How does a small protein hold on to a surface that is both greasy and highly charged? This site on the RNA 2',3'-cyclic phosphodiesterase from Thermoprotei mixes aromatic rings with histidines, threonines and many arginines. Covering the rings can pay off, but polar groups stripped of water need new partners.

The target sequence is: MVRLFIAIEIEDEDVLRRVIALRDEVLGCSKEREVKGVEDENIHLTLRFIGEVSESLVPAIINCLDRCSKYSQFTMELRGVGVFPSLSRPRVIWVGVKGGASELKTLRGVLDDCLRDIKRPEHQEFVPHITIARVKRRISGSCLRDFIMSHSDDLVGTSRVTKVVLKRSILKPQGPEYIDIHTVKLKGV

The starting minibinder, 63 residues long, is: MKKEPLLMEFAKEDKKILKLAKRYEKEGKVRLVYKGNDVYVYLANPSSLIQIEDFDFELDMLY

Predicted complex (target, then binder):
């Protein structure tokens, strides 16, 4: 069994640094491990979660991912921060995507269609986002609300999307390690 | 003997999270405790640390 997901990486290093800075800022709201940040090397946009599957399915999943090569490269605009499901019950703290969201949804649809007989998605709606931290326990005070409101429409940056990556997740005591299994280059200009 | 780690708490009316949590309970990965309108999600045992990332990933994907 292998644990898999399909990811879009932040390819622009300056944009990645800005995302990391936002993560570090919101971690300042955590006093007793209420908030756990995503490790620098693990920050990504999850295009499609797959989960645990037999290794025998990996070739078929790769063939599915290869269908993305028919689609053009694009620019994703990282803008704003938010939470799921709500500020009253925050669980996931994220950076949002404005420009490029429709292109990401198109790629997700290709994958959902192709993966239908291998692994169905656990949910129906896809909202492109980059998770920067997760809330594990109740956060007191207004710190998180103030963070969200102060950055709700900030332009974080723009980054080209040139590839989609099949990643394997290996859990270690210090957290997950992601290993690239297969990379599909999107169609160039 | 280690205490079961608390993964999260959520309001019972949040049907998306409740459905996910109940599936994990059925699979033996978590134990749910209901107190009033709140639901508390605990890891079933220390050997289920691997399931923490799965739950976090699927939670991200609910929205």
């Amino acid at each position: 069994m292998v644990r898999l997901f399909i990811a879009i990486e932040i390819e622009d290093e300056d944009v990645l640094r800005r995302v990391i800075a936002l993560r570090d800022e919101v971690l300042g709201c955590s006093k007793e491990r209420e908030v756990k940040g995503v490790e620098d090397e693990n920050i990504h946009l999850t295009l499609r979660f797959i989960g645990e599957v037999s290794e025998s399915l990996v070739p078929a999943i790769i063939n599915c991912l290869d269908r993305c090569s028919k689609y053009s490269q694009f620019t994703m605009e990282l803008r704003g921060v938010g939470v799921f499901p709500s500020l009253s019950r925050p669980r996931v703290i994220w950076v949002g995507v404005k420009g490029g969201a429709s292109e990401l949804k198109t790629l997700r649809g290709v994958l959902d269609d192709c993966l239908r007989d291998i692994k169905r998605p656990e949910h129906q709606e896809f909202v492109p986002h980059i998770t920067i931290a997760r809330v594990k326990r109740r956060i007191s005070g207004s710190c998180l609300r103030d963070f969200i409101m102060s950055h709700s429409d900030d332009l974080v940056g723009t980054s080209r999307v040139t590839k989609v990556v099949l990643k394997r997740s290996i859990l270690k005591p210090q957290g997950p390690e992601y290993i690239d299994i297969h990379t599909v280059k999107l169609k160039g200009v | 003997m280690k205490k079961e780690p608390l993964l999260m708490e959520f309001a019972k009316e949040d049907k998306k999270i409740l459905k996910l949590a109940k599936r994990y309970e059925k699979e033996g990965k978590v134990r749910l405790v209901y107190k009033g309108n709140d639901v508390y999600v605990y890891l079933a045992n220390p050997s289920s640390l691997i399931q923490i990332e799965d739950f976090d990933f699927e939670l991200d994907m609910l929205y």

Every structure and binding effect described here is a computed prediction, and none is measured. The binder initially makes most of its contacts through its second helix. Each variant applies one or two swaps to the template, meaning the best design so far.

## L6F

What does L6F do to binding? It enhances predicted binding. In this binder loop, leucine has no lasting contact, whereas phenylalanine rests against target R137, plausibly because a flat ring suits arginine's flat end. Binder E9 also meets R137, and binder D38 gains a salt bridge to target R138. F6 joins the template.

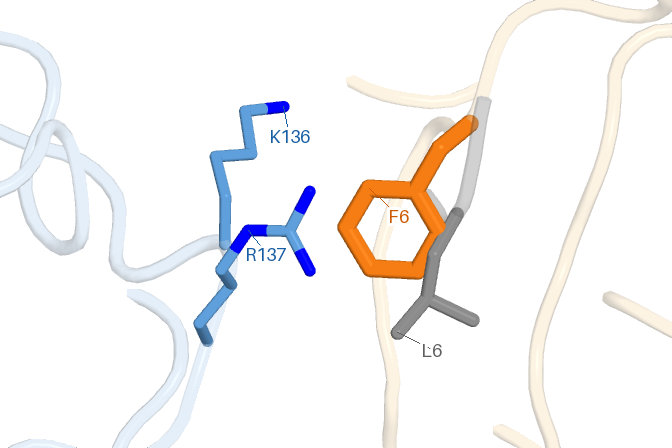
L6F near target K136 and R137, with the old side chain gray, the new one orange and target residues blue. Only one of the repeated predictions is pictured each time, with dashes for its possible hydrogen bonds; the text follows the consensus of the predictions, so the two can differ.

## D14S and Y63V

Is D14S with Y63V a gain-of-binding variant? No, predicted binding falls sharply, and the binder cannot be placed reliably. In the template, loop residue D14 grazes target P85 and R89, while terminal Y63 lies against target F84 and P85. Losing either the charge or the ring could be responsible, and neither swap is kept.

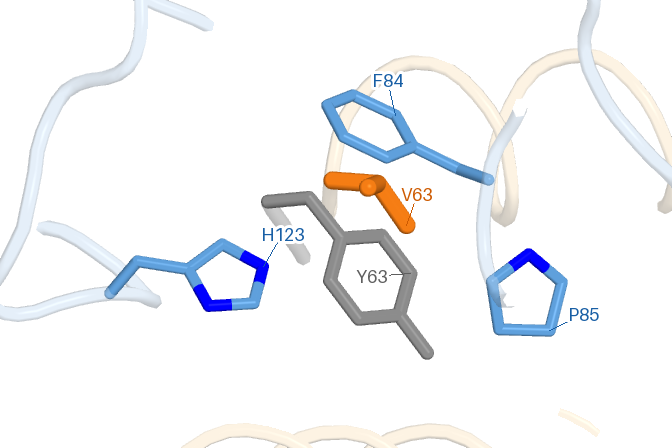
Y63V with target F84, P85 and H123.

## N37R

Is complex formation favored or disfavored by N37R? Neither, by prediction. This binder loop position makes no persistent target contact with either side chain, so the template keeps N37.

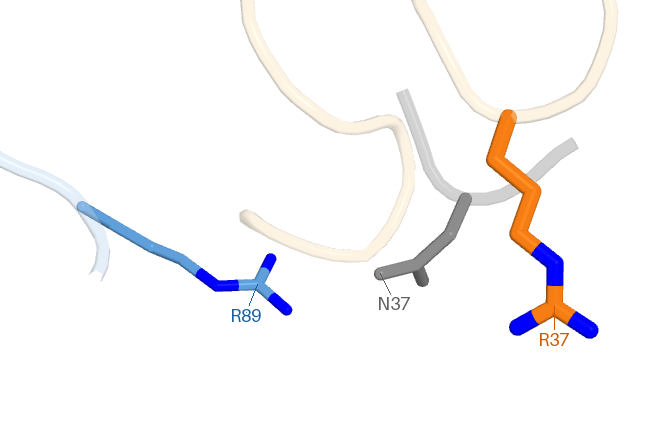
N37R with target R89.

## I50E

Does I50E damage binding? It doesn't; modelled binding improves. On the second helix, isoleucine only brushes target R3, E52 and L171. Glutamate settles against R3 and hydrogen-bonds to it through the backbone, while binder E53 gains a hydrogen bond to target S169. An acid near R3 seems worth the repulsion from nearby E52, and E50 is carried forward.

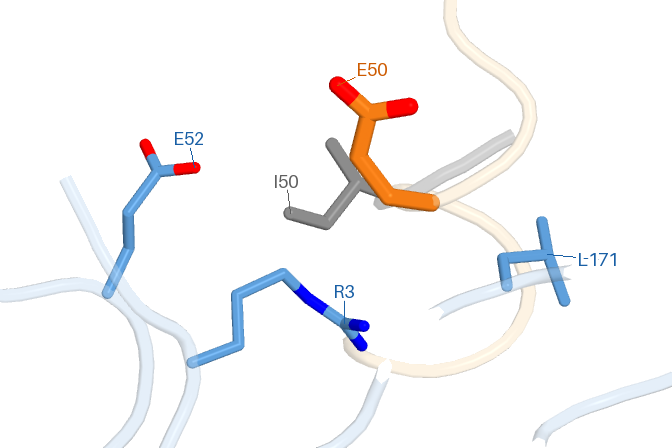
I50E with target R3, E52 and L171.

## D38E

If built, would D38E beat the template? Probably not; it is expected to fall short. Both acids, on the binder's third strand, form a salt bridge with target R138, so the contacts leave the loss unexplained. D38 stays.

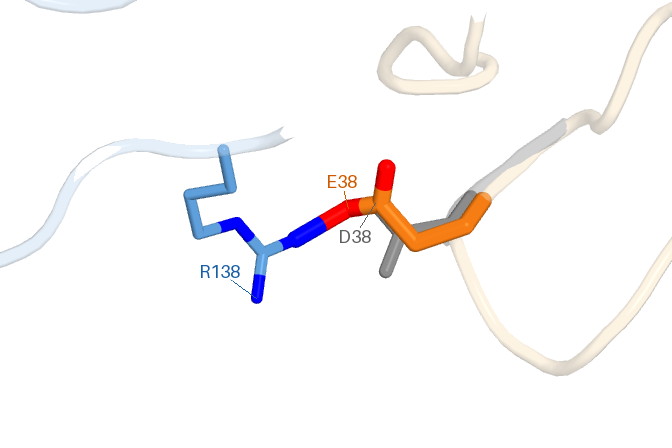
D38E with target R138.

## F6L and D14E

Do F6L and D14E push affinity up or down? Far down, in the prediction. Leucine gives up most of the ring's contact with target R137. The longer acid at binder position 14 still touches target R89 but moves its salt bridge from there to R91, and binder I17 leaves target P85. Undoing L6F probably accounts for some of the loss, though the shares are unknown. Both swaps are dropped.

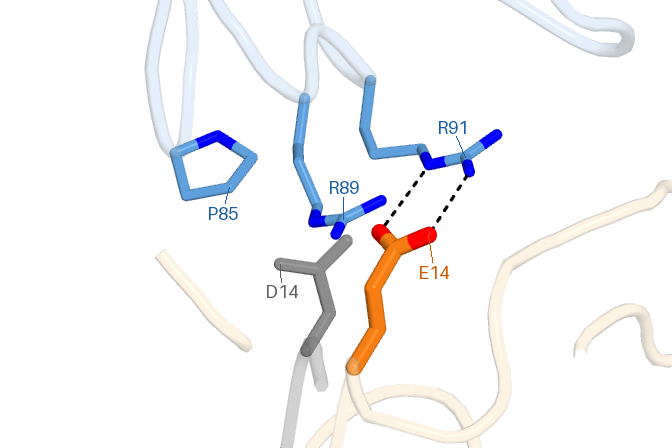
D14E with target P85, R89 and R91.

## F6L and E9T

What does F6L do to binding when paired with E9T? The pair severely impairs predicted binding. Leucine again only skims target R137. On the first strand, threonine preserves the backbone hydrogen bonds to target R91 and K136, but loses glutamate's contact with R137 and its hydrogen bond to the R138 backbone. It may be too short, although its effect is not isolated. The template stands.

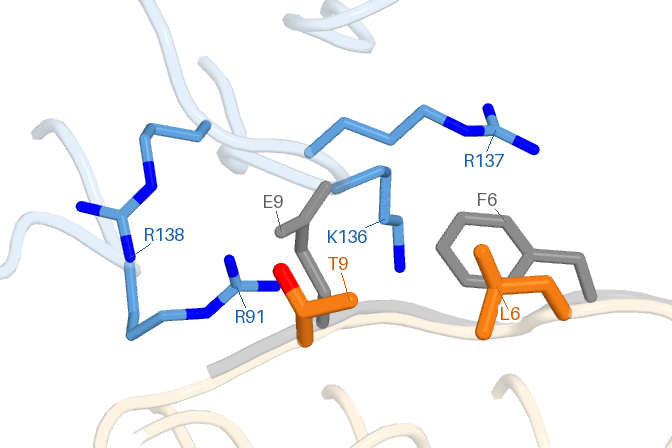
E9T and F6L with target R91, K136, R137 and R138.

## D38S and D56E

Should D38S with D56E count as a gain-of-binding variant? Yes, it gains predicted binding. Serine trades the salt bridge to target R138 for a hydrogen bond. On the second helix, glutamate retains aspartate's bridges to target R134 and K136, and binder F6 now reaches K136 too. Neither swap can claim the credit alone, and both enter the template.

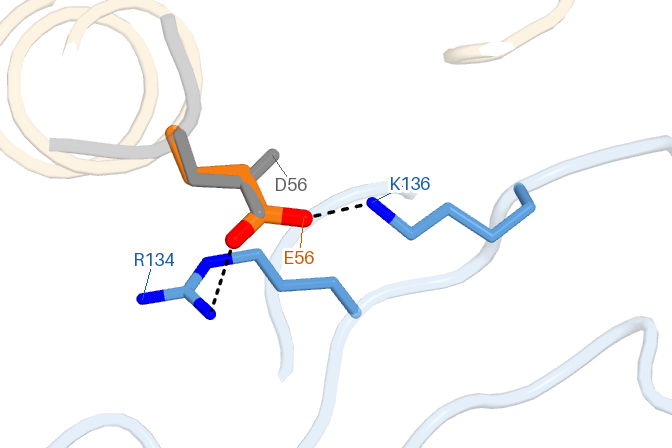
D56E with target R134 and K136.

## L7I

Does L7I favor or disfavor the complex? The modelled complex is favored, so I7 is kept. The contacts do not show why: either side chain on the first strand hardly reaches target K136, and binder E56 even loses its salt bridge to that lysine.

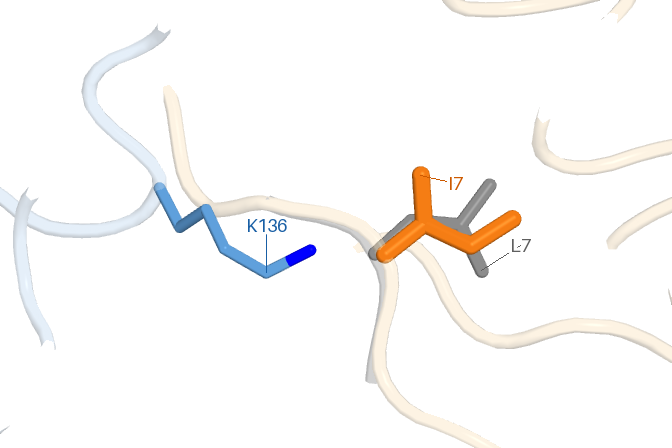
L7I with target K136.

## D60M

Does D60M harm binding? It does; predicted binding suffers badly. On the second helix, aspartate forms a salt bridge with target R134 and hydrogen bonds with T131 and, through its backbone, H129. Methionine abandons these for target F49, and the binder shifts. A greasy contact apparently cannot replace this polar network, so D60 remains.

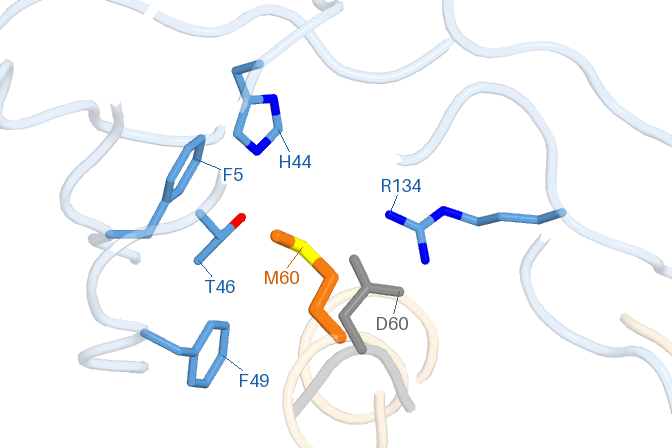
D60M with target F5, H44, T46, F49 and R134, the old binder overlaid on the new pose.

## F6W and A11S

Would a variant built with F6W and A11S outdo the template? Probably not; its computed binding is weaker. Tryptophan keeps the contact with target R137 but loses K136, perhaps because the larger ring fits less well. Serine on the first strand grazes target R89 as alanine does, while binder E13 stops packing there. Either swap could contribute, and both are discarded.

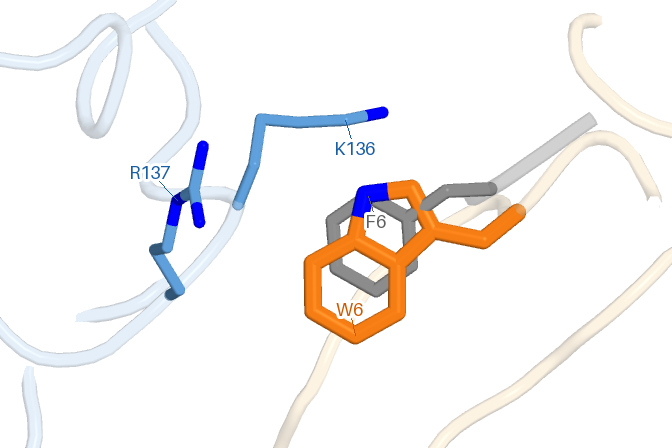
F6W with target K136 and R137.

## E58R

Which way does E58R push affinity? Steeply down, by prediction. On the second helix, glutamate touches target F49 and sits near the like charge of E122. Arginine keeps F49 and forms a salt bridge with E122, but approaches positive target K119. Binder F6 and E9 also lose contacts. Relieving one repulsion seems to unsettle the wider interface, and E58 stays.

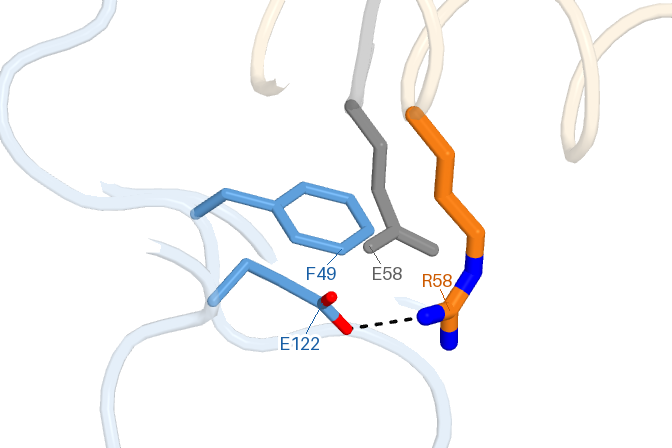
E58R with target F49 and E122.

## E9Q

How does E9Q affect binding? It leaves predicted binding about the same. Glutamine preserves the hydrogen bonds to target R91, K136 and R138, touches R137, and replaces the R91 salt bridge with a hydrogen bond. Reach and polarity may matter more here than charge. The template retains E9.

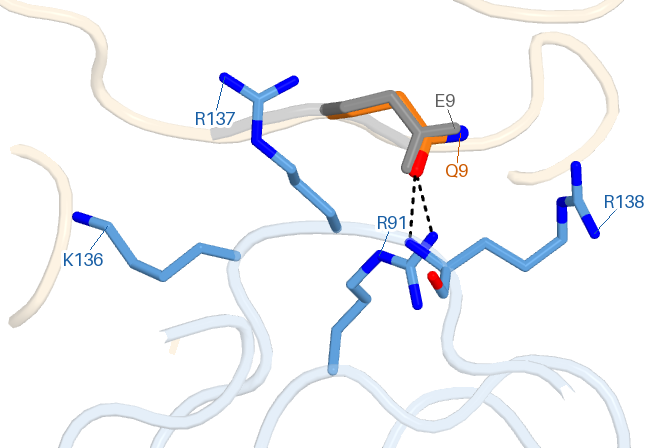
E9Q with target R91, K136, R137 and R138.

## E58K

Is E58K a gain-of-binding variant? No, modelled binding drops heavily, and the swap is set aside. The binder shifts, with lysine off target F49 and near the positive charge of target R3. Together with E58R, this suggests that position 58 tolerates a positive side chain poorly.

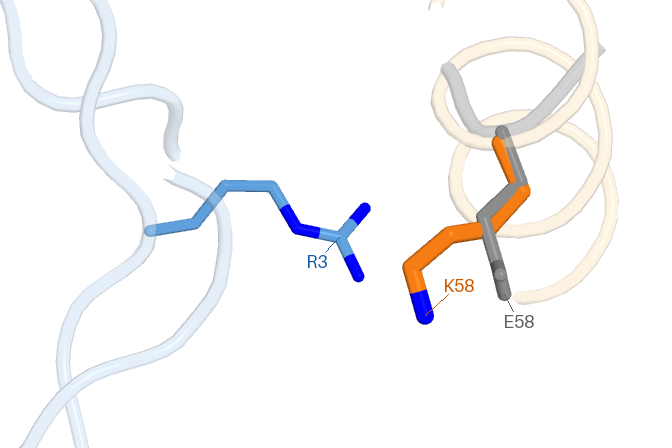
E58K with target R3, the old binder overlaid on the new pose.

## I7R and E56Q

Is complex formation favored or disfavored by I7R with E56Q? It is predicted to be disfavored. Arginine, like isoleucine, scarcely touches target K136. Glutamine still lies against target R134 but cannot form the salt bridge, and binder M8 and E9 lose contacts. Both swaps make the binder more positive, which may suit this basic patch poorly. Neither is kept.

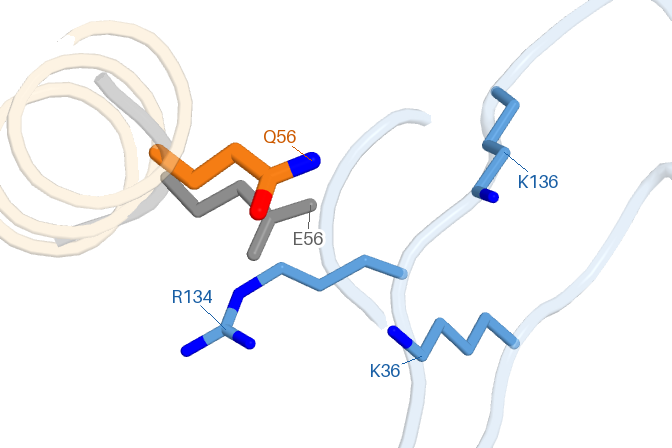
E56Q with target K36, R134 and K136.

## D14E and R23K

Do D14E and R23K damage binding? They do; computed binding suffers greatly. Glutamate again switches its salt bridge from target R89 to R91, and it leaves P85. On the first helix, lysine loses arginine's bridge to target E122. D14E now appears in two large losses, but never alone, so its role is uncertain. The template is unchanged.

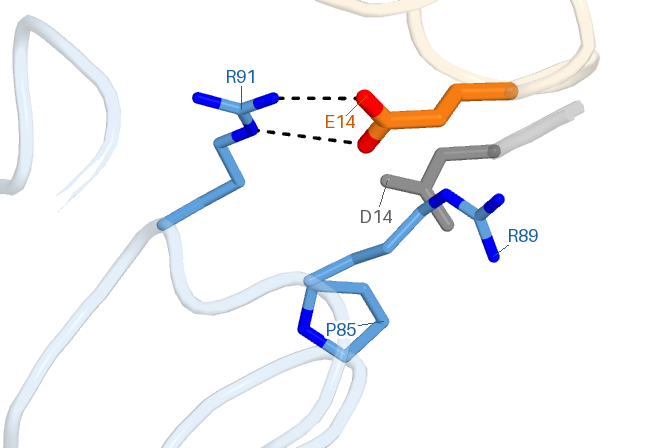
D14E with target P85, R89 and R91.

## D60L

Assuming D60L were built, would it beat the template? Probably not; it is expected to fall far short, and no dependable bound arrangement emerges. Leucine resembles aspartate in shape, but its side chain cannot hydrogen-bond to target T131 or pair with R134. As with methionine, lost polar chemistry is the likely cause.

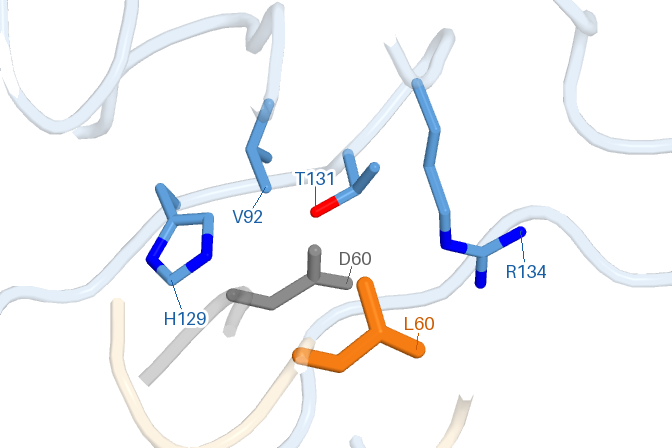
D60L with target V92, H129, T131 and R134.

## What the target wants

The best design carries L6F, L7I, D38S, I50E and D56E. It has a confidently modelled interface and is predicted to bind far better than the start.

Its sequence is: MKKEPFIMEFAKEDKKILKLAKRYEKEGKVRLVYKGNSVYVYLANPSSLEQIEDFEFELDMLY

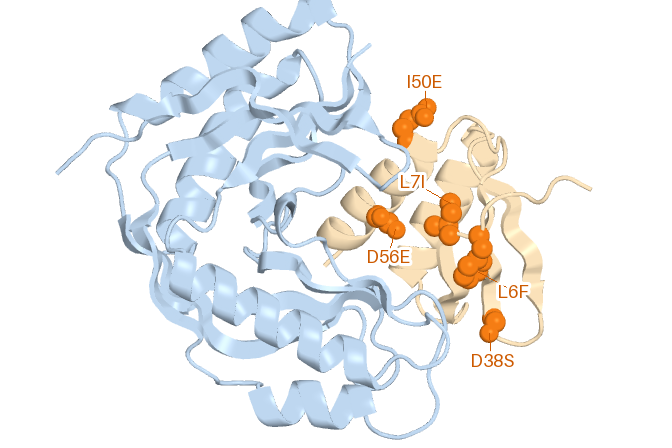
The final complex, with the target pale blue, the binder pale orange and side chains that differ from the start as orange spheres.

The predictions favor a helix that combines acids with hydrophobic side chains. Binder D60, facing target T131 and R134, is the clearest requirement. E56 also pairs with R134, while binder E50, E53 and D54 gather around target R3. Binder F57 covers target F5 and F49, and binder Y63 covers F84 and P85, though neither ring is tested alone.

Outside that helix, they favor phenylalanine at binder position 6 against target K136 and R137, isoleucine at 7, and a long polar side chain at 9. Combined swaps give weaker support for serine at 38, aspartate at 14 and arginine at 23.

They argue against hydrophobic replacements at 60, positive charge at 58, and longer acids at 38 and possibly 14. On this arginine-rich surface, the placement of a negative charge appears to matter as well as its presence.